Q: The starting design is a nanobody against HapK, a REDY-like protein from Alphaproteobacteria, with each chain numbered sequentially.

Target: MKFLLVVKLSLSKPFAHWAERFDQHSQARAAAGIEDVFRHPVIGEQAAVYAVRTTTPRAVHDMIYDPAVRGHIEESGFVIGSEQILVCDGEV

Starting nanobody: EVQLQASGGGLVQAGGSLRLSCAASRSLFDFYAVGWYRQAPGKQRELVASILYNGNTYYPDSVKGRFAISRDNAENTVYLQMNSLKPEDTAVYYCNTISFSGRQFWGQGTQVTVSS

Co-folded model of the target and the binder:
């Protein structure tokens, strides 16, 4: 079953800075079975929302908290721990 | 910043097997992921197997159960065991590495041709 994960997160840096780094990591997510869908700034706050598809929702959480990539995630402005994750049916 | 050399391609009958090798010029521990991709004429390059630094593997449905990726860290070499080959598997196969920052490095391709 494919899931759609919608993630909202707070940013310590502008959206464009985060989005560039998010996009740079797209192939690493793909190698882990995570397919990018969209990413957008949130109007009225320094935050982003993005969505991915995967058969393994745990892989998304595990990548966010993976110490091997933590420096990259922090440098992007992703405020770790601020994320809100919705796990949705990705087949409808 | 890494040289990748893929080898082991060739002509094989449908139902047969091949083992591809990808030798890296530096330690595989330097990379987040190592993967095998293929490109048939007129088609986009597609991932067929990956192995992450922590040993986790991923396969798309088209090859799951038929292909197996593995690595030999002492030899800095990644393998793709391809079993139950079909004519649809005919393509140029490439290996790549992905750094912890998401940067990709590509090797030269090796041709796999599966005859009916």

How does it sit?

A: Every structure and binding effect here is computed, not measured. The nanobody's Y32 in CDR1 rests on target A28, M63 and V69. CDR2 covers target A31 to G33 and reaches D66 and A68 in a loop. CDR3 meets helical H25, Q27 and A28, and also A68.

Q: The first trial is Y32S/Y58M. Besides Y32's contacts, binder Y58 in CDR2 lies against target G33. Would this be a step backward?

A: Yes, predicted binding worsens sharply, and no reliable pose emerges. Serine probably leaves Y32's hydrophobic patch uncovered, though either mutation could be responsible.

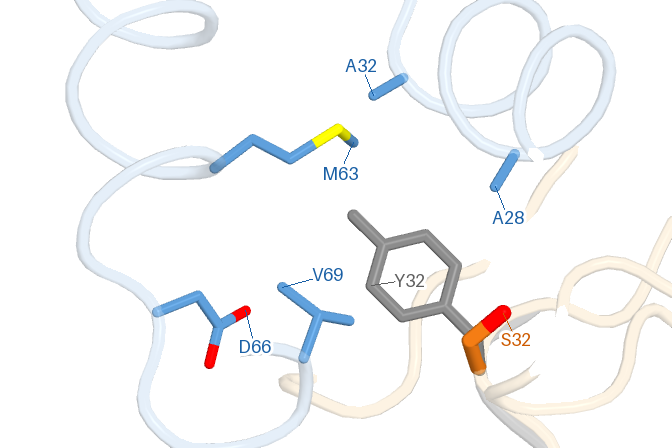
Y32S overlaid on the earlier pose near target A28, M63 and V69, with the old side chain gray, the new one orange and target residues blue. Dashes in these pictures mark polar contacts in a single prediction; the text follows the consensus of the predictions, so the two can differ.

Q: In A33I/G102K, binder A33 in CDR1 grazes target A31, and G102 in CDR3 grazes Q24 and H25. Which direction does binding move?

A: Steeply downward in the prediction, with no dependable placement. Added bulk or charge may fit poorly, but such faint contacts explain little.

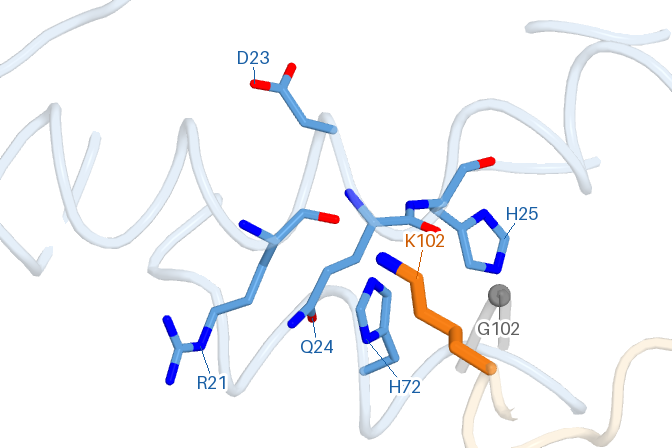
G102K overlaid on the earlier pose near target Q24, H25 and H72.

Q: Does Y32L alone, replacing the ring on target A28, M63 and V69, weaken binding?

A: Yes, modelled binding falls greatly and the pose becomes uncertain. Hydrophobicity alone seems insufficient: the patch probably needs tyrosine's reach and broad face.

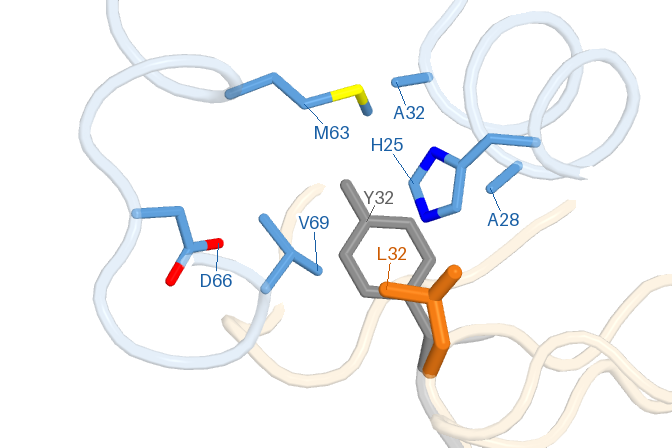
Y32L overlaid on the earlier pose near target A28, M63 and V69.

Q: Y32L/F100E also changes binder F100 in CDR3, which touches target A68 and hydrogen-bonds to H25 through its backbone. Is the pair harmful or helpful?

A: Very harmful to predicted binding, leaving no convincing pose. Y32L does that by itself, so all we learn of glutamate is that it offers no rescue.

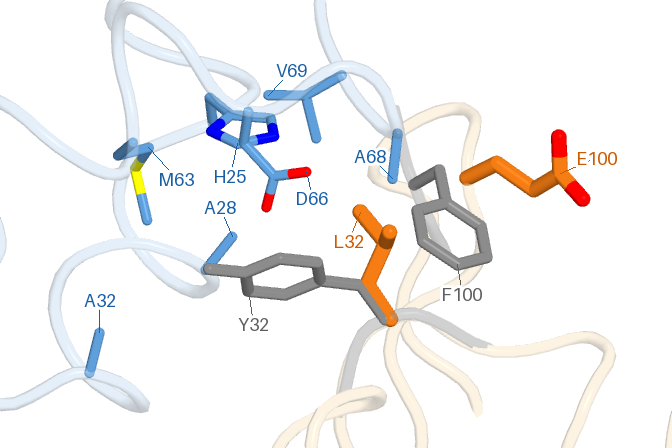
Y32L/F100E overlaid on the earlier pose near target A28, A68 and V69.

Q: Binder N54 in CDR2 has no consistent contact, and I98 in CDR3 sits on target Q27 and A28. Should N54R/I98V be considered a gain-of-binding variant?

A: Yes, it gains predicted binding and becomes the current lead. R54 forms a salt bridge with target D66, while the smaller V98 keeps isoleucine's contacts. The charge pairing is the likelier cause, although neither mutation appears alone.

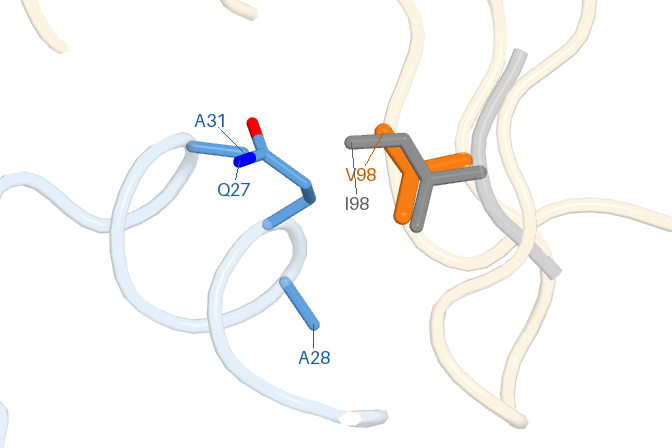
I98V beside target Q27, A28 and A31.

Q: Binder Y53 in CDR2 hydrogen-bonds to target D66 and rests on D66 and A68, while G102 skims Q24, H25 and Q27. After Y53F/G102S, does binding go down?

A: Yes, it is predicted to drop far below the current lead, without a trustworthy pose. Phenylalanine lacks the hydroxyl that can bond to D66, a plausible cause, but G102S may contribute.

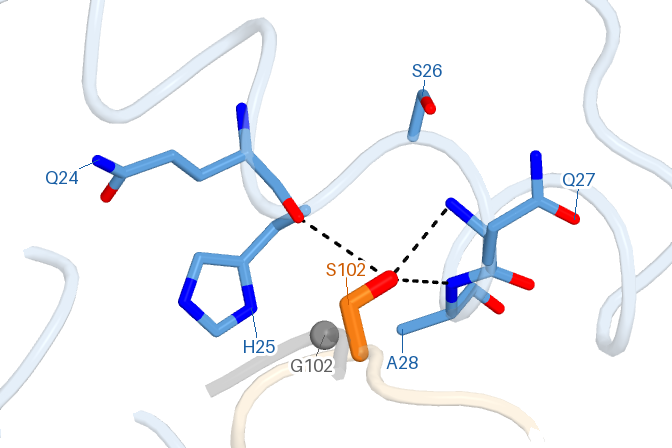
G102S beside target Q24, H25 and Q27.

Q: R54N/S101L changes the arginine paired with target D66 and a CDR3 serine that brushes Q24, H25 and H72. Would that be a step backward?

A: Yes, computed binding worsens. L101 settles against target H72, but N54 finds no lasting partner. The new packing apparently cannot make up for the lost salt bridge.

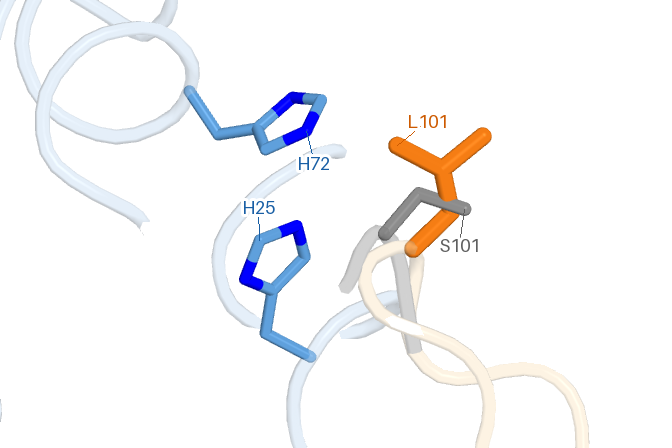
S101L beside target H25 and H72.

Q: Binder A33 only grazes target A31, while S50 in CDR2 sits against it and hydrogen-bonds to its backbone. Which way does binding move with A33W/S50L?

A: Far downward, by prediction, and no clear pose remains. Leucine cannot make serine's side-chain hydrogen bond, and both larger residues may crowd the helix.

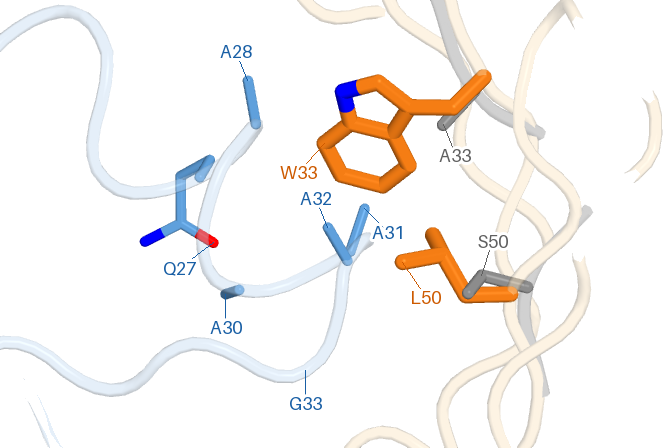
A33W/S50L overlaid on the earlier pose near target A30, A31 and A32.

Q: S50Y/S101L changes the binder serine bonded to target A31 and the one brushing Q24, H25 and H72. Does it weaken binding?

A: Yes, severely in the model, with no secure pose. L101 allows a pose in the R54N variant, so suspicion falls on Y50, whose hydroxyl probably reaches too far to replace serine's.

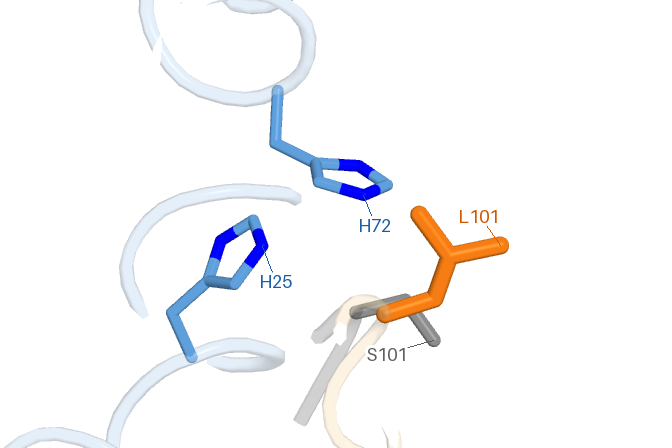
S101L overlaid on the earlier pose near target H25 and H72.

Q: Y32I/Y53E replaces the binder's tyrosine on target A28, M63 and V69 and its tyrosine on D66 and A68. Harmful or helpful?

A: Predicted to be very harmful, and the placement is unreliable. Isoleucine probably shares leucine's shortcoming at 32, and glutamate would bring negative charge close to D66.

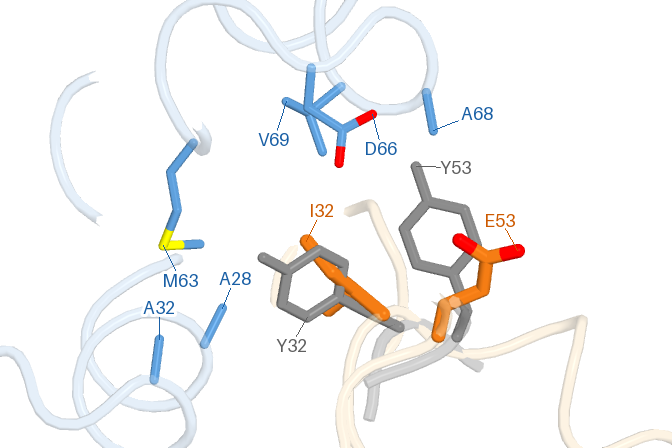
Y32I/Y53E beside target M63, D66, A68 and V69.

Q: Binder Y58 lies on target G33, and G102 skims Q24, H25 and Q27. Does Y58V/G102L count as a gain-of-binding variant?

A: Yes, modelled binding improves, making this the current lead. V58 touches target A32, and L102 nestles against H25, V69 and H72. The binder's Y37 and N96 also meet Q27, N96 with a hydrogen bond. Leucine plausibly fills space that glycine leaves empty, but the credit belongs to the pair.

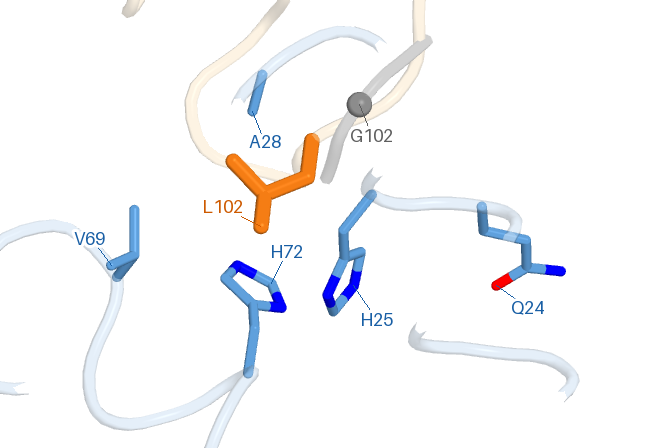
G102L beside target H25, V69 and H72.

Q: Binder A33 and S101 make only glancing contact, with target A31 and H72 respectively. After A33T/S101N, does binding go down?

A: Yes, predicted binding plunges and no pose is well supported. Both sites may dislike even modest growth, though the contacts don't explain so large a loss.

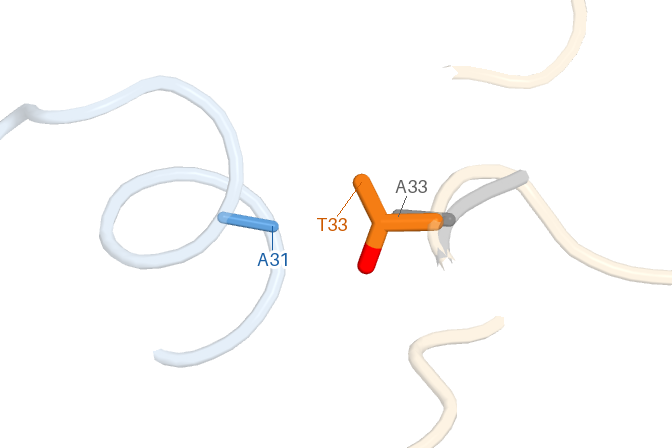
A33T overlaid on the earlier pose near target A31.

Q: Binder S50 bonds to the backbone of target A31, and V58 rests on A32. Would S50E/V58M be a step backward?

A: Yes, a large one in the prediction, with no firm pose. Glutamate is long and charged, and cannot ordinarily donate a hydrogen bond as serine can. Methionine's share is unknown.

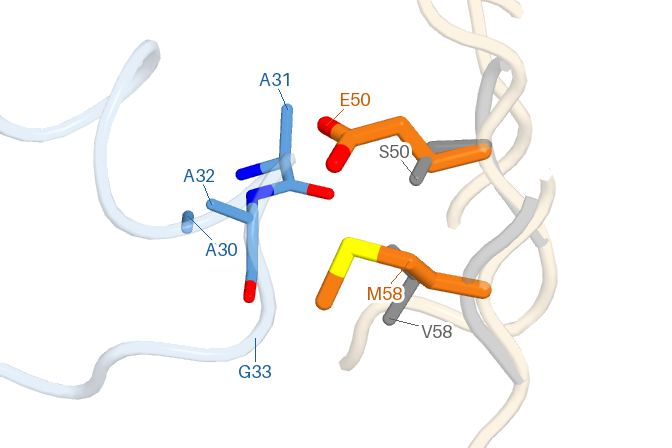
S50E/V58M overlaid on the earlier pose near target A31, A32 and G33.

Q: Y32K/S101H changes the binder's ring on target A28, M63 and V69 and its serine at the edge of H72. Where does binding move?

A: Sharply downward in the model, which cannot place the nanobody reliably. A charged lysine likely suits that nonpolar patch poorly, and histidine's effect cannot be separated out.

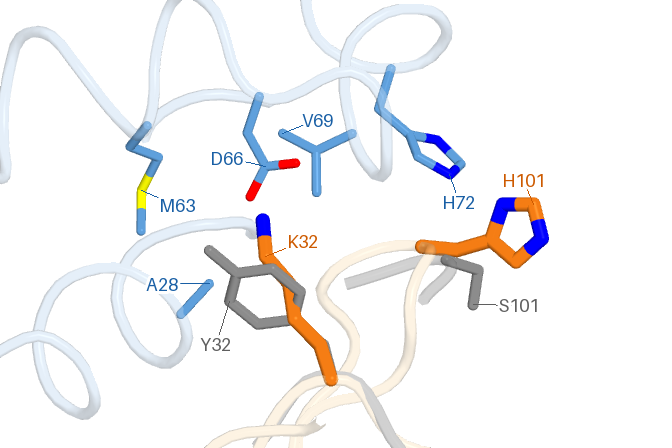
Y32K/S101H overlaid on the earlier pose near target M63, V69 and H72.

Q: Binder L52 in CDR2 covers target A31 and A32. F100 touches A68, its backbone now bonding to H72. Does L52Y/F100W weaken binding?

A: Yes, a heavy loss is predicted, with no credible pose. Both side chains grow where they already meet alanines, so crowding is a reasonable guess.

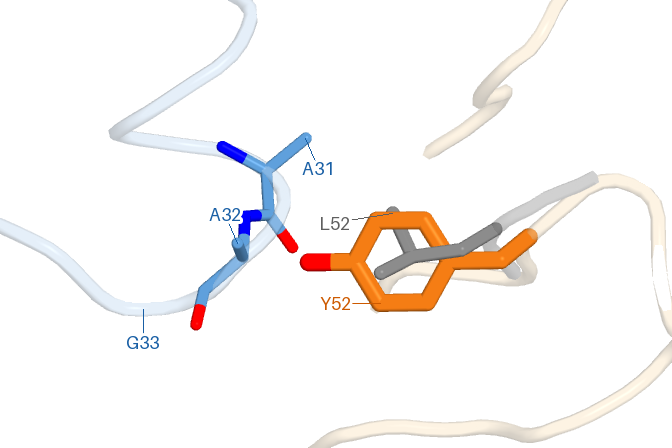
L52Y overlaid on the earlier pose near target A31, A32 and G33.

Q: V58M/F100V alters the binder's valine on target A32 and its phenylalanine on A68. Is that harmful or helpful?

A: Strongly harmful to computed binding, and the pose is in doubt. Valine may fall short of A68. Methionine at 58 again accompanies a loss, though always with another mutation.

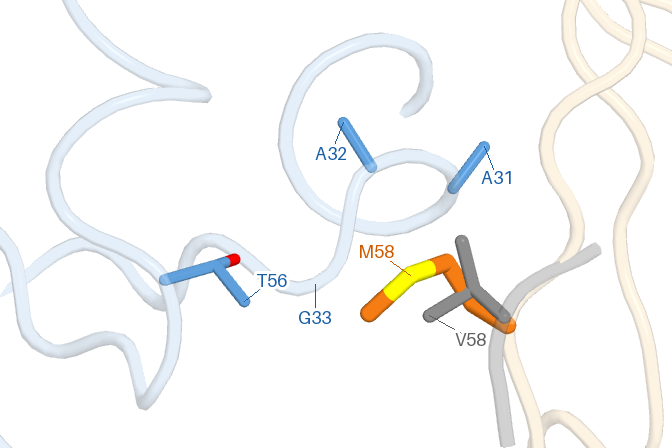
V58M beside target A31, A32 and G33.

Q: Binder F29 in CDR1 has no persistent target contact, and S101 just brushes H72. Is F29S/S101A a gain-of-binding variant?

A: Yes, it gains predicted binding and takes over as the current lead. S29 stays clear of the target and A101 still only brushes H72, so the contacts don't explain it.

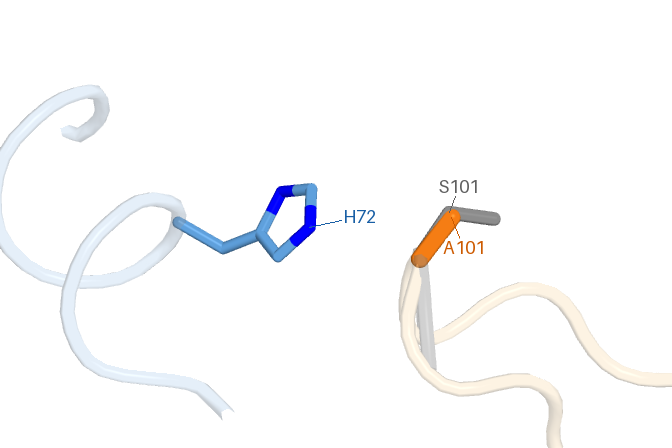
S101A beside target H72.

Q: Binder Q104 in CDR3 leans on target Q27. After Q104P, does binding go down?

A: No, it is predicted to go up, and this becomes the current lead. P104 stays against Q27 and binder L102 gains contact with A28, although N96 loses its hydrogen bond to Q27. Proline may hold CDR3 in a shape that fits the helix.

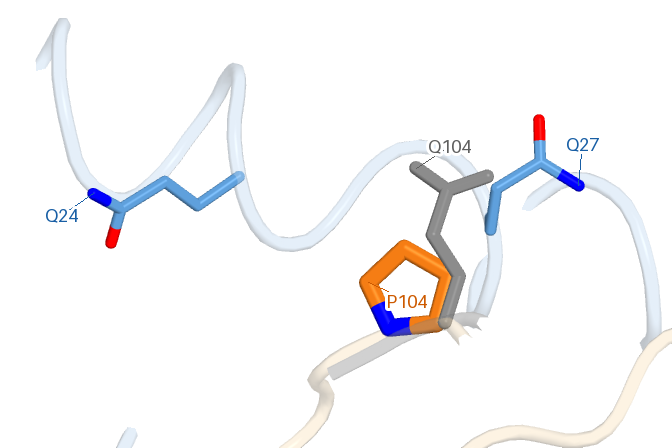
Q104P beside target Q24 and Q27.

Q: Binder R54 pairs with target D66, and L102 lies across H25, A28 and V69. Would R54Y/L102P be a step backward?

A: Yes, predicted binding worsens greatly, with no dependable pose. Tyrosine cannot form the salt bridge, and proline may cover less surface or bend the loop unfavorably.

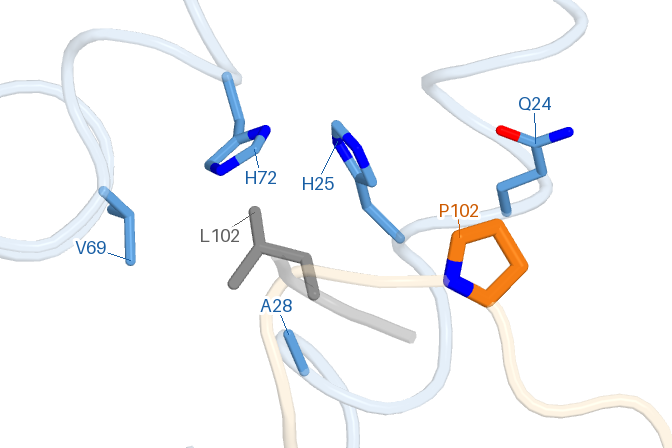
L102P overlaid on the earlier pose near target H25, A28 and V69.

Q: Which design is best overall?

A: The one carrying F29S/N54R/Y58V/I98V/S101A/G102L/Q104P. Its predicted binding is far better than at the start, and its interface is modelled with confidence.

Final nanobody: EVQLQASGGGLVQAGGSLRLSCAASRSLSDFYAVGWYRQAPGKQRELVASILYRGNTVYPDSVKGRFAISRDNAENTVYLQMNSLKPEDTAVYYCNTVSFALRPFWGQGTQVTVSS

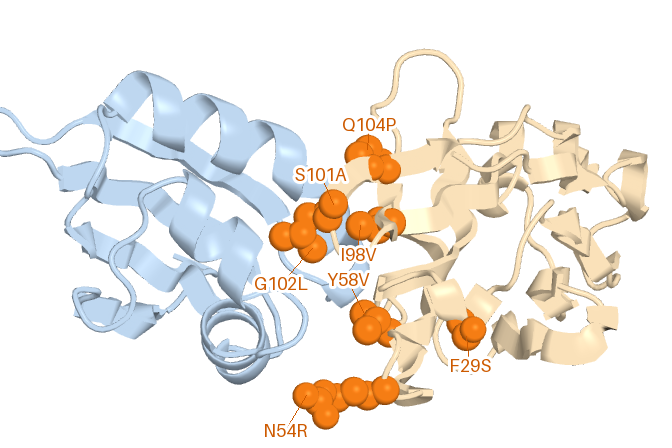
The whole final complex, with the target pale blue, the binder pale orange and side chains that differ from the start as orange spheres.

Q: What does this target want from a binder?

A: The predictions favor nonpolar cover with a few well-placed polar groups. On the binder, Y32 and L102 cover the patch around target A28 and V69, and F100 covers A68. Target D66 suits a hydrogen-bond donor and a positive charge, supplied by Y53 and R54.

Along the helix, the predictions favor small, polar S50 at the backbone of target A31, aliphatic L52, V58 and V98, and proline at 104. Framework Y37 hydrogen-bonds to Q27 and the A31 backbone, and W106 also rests on Q27.

They disfavor replacing Y32, even with leucine. Less certainly, since the evidence comes from paired mutations, they argue against enlarging binder positions 33, 50, 52 or 101, putting methionine at 58, replacing F100 or L102, and giving up either partner of D66.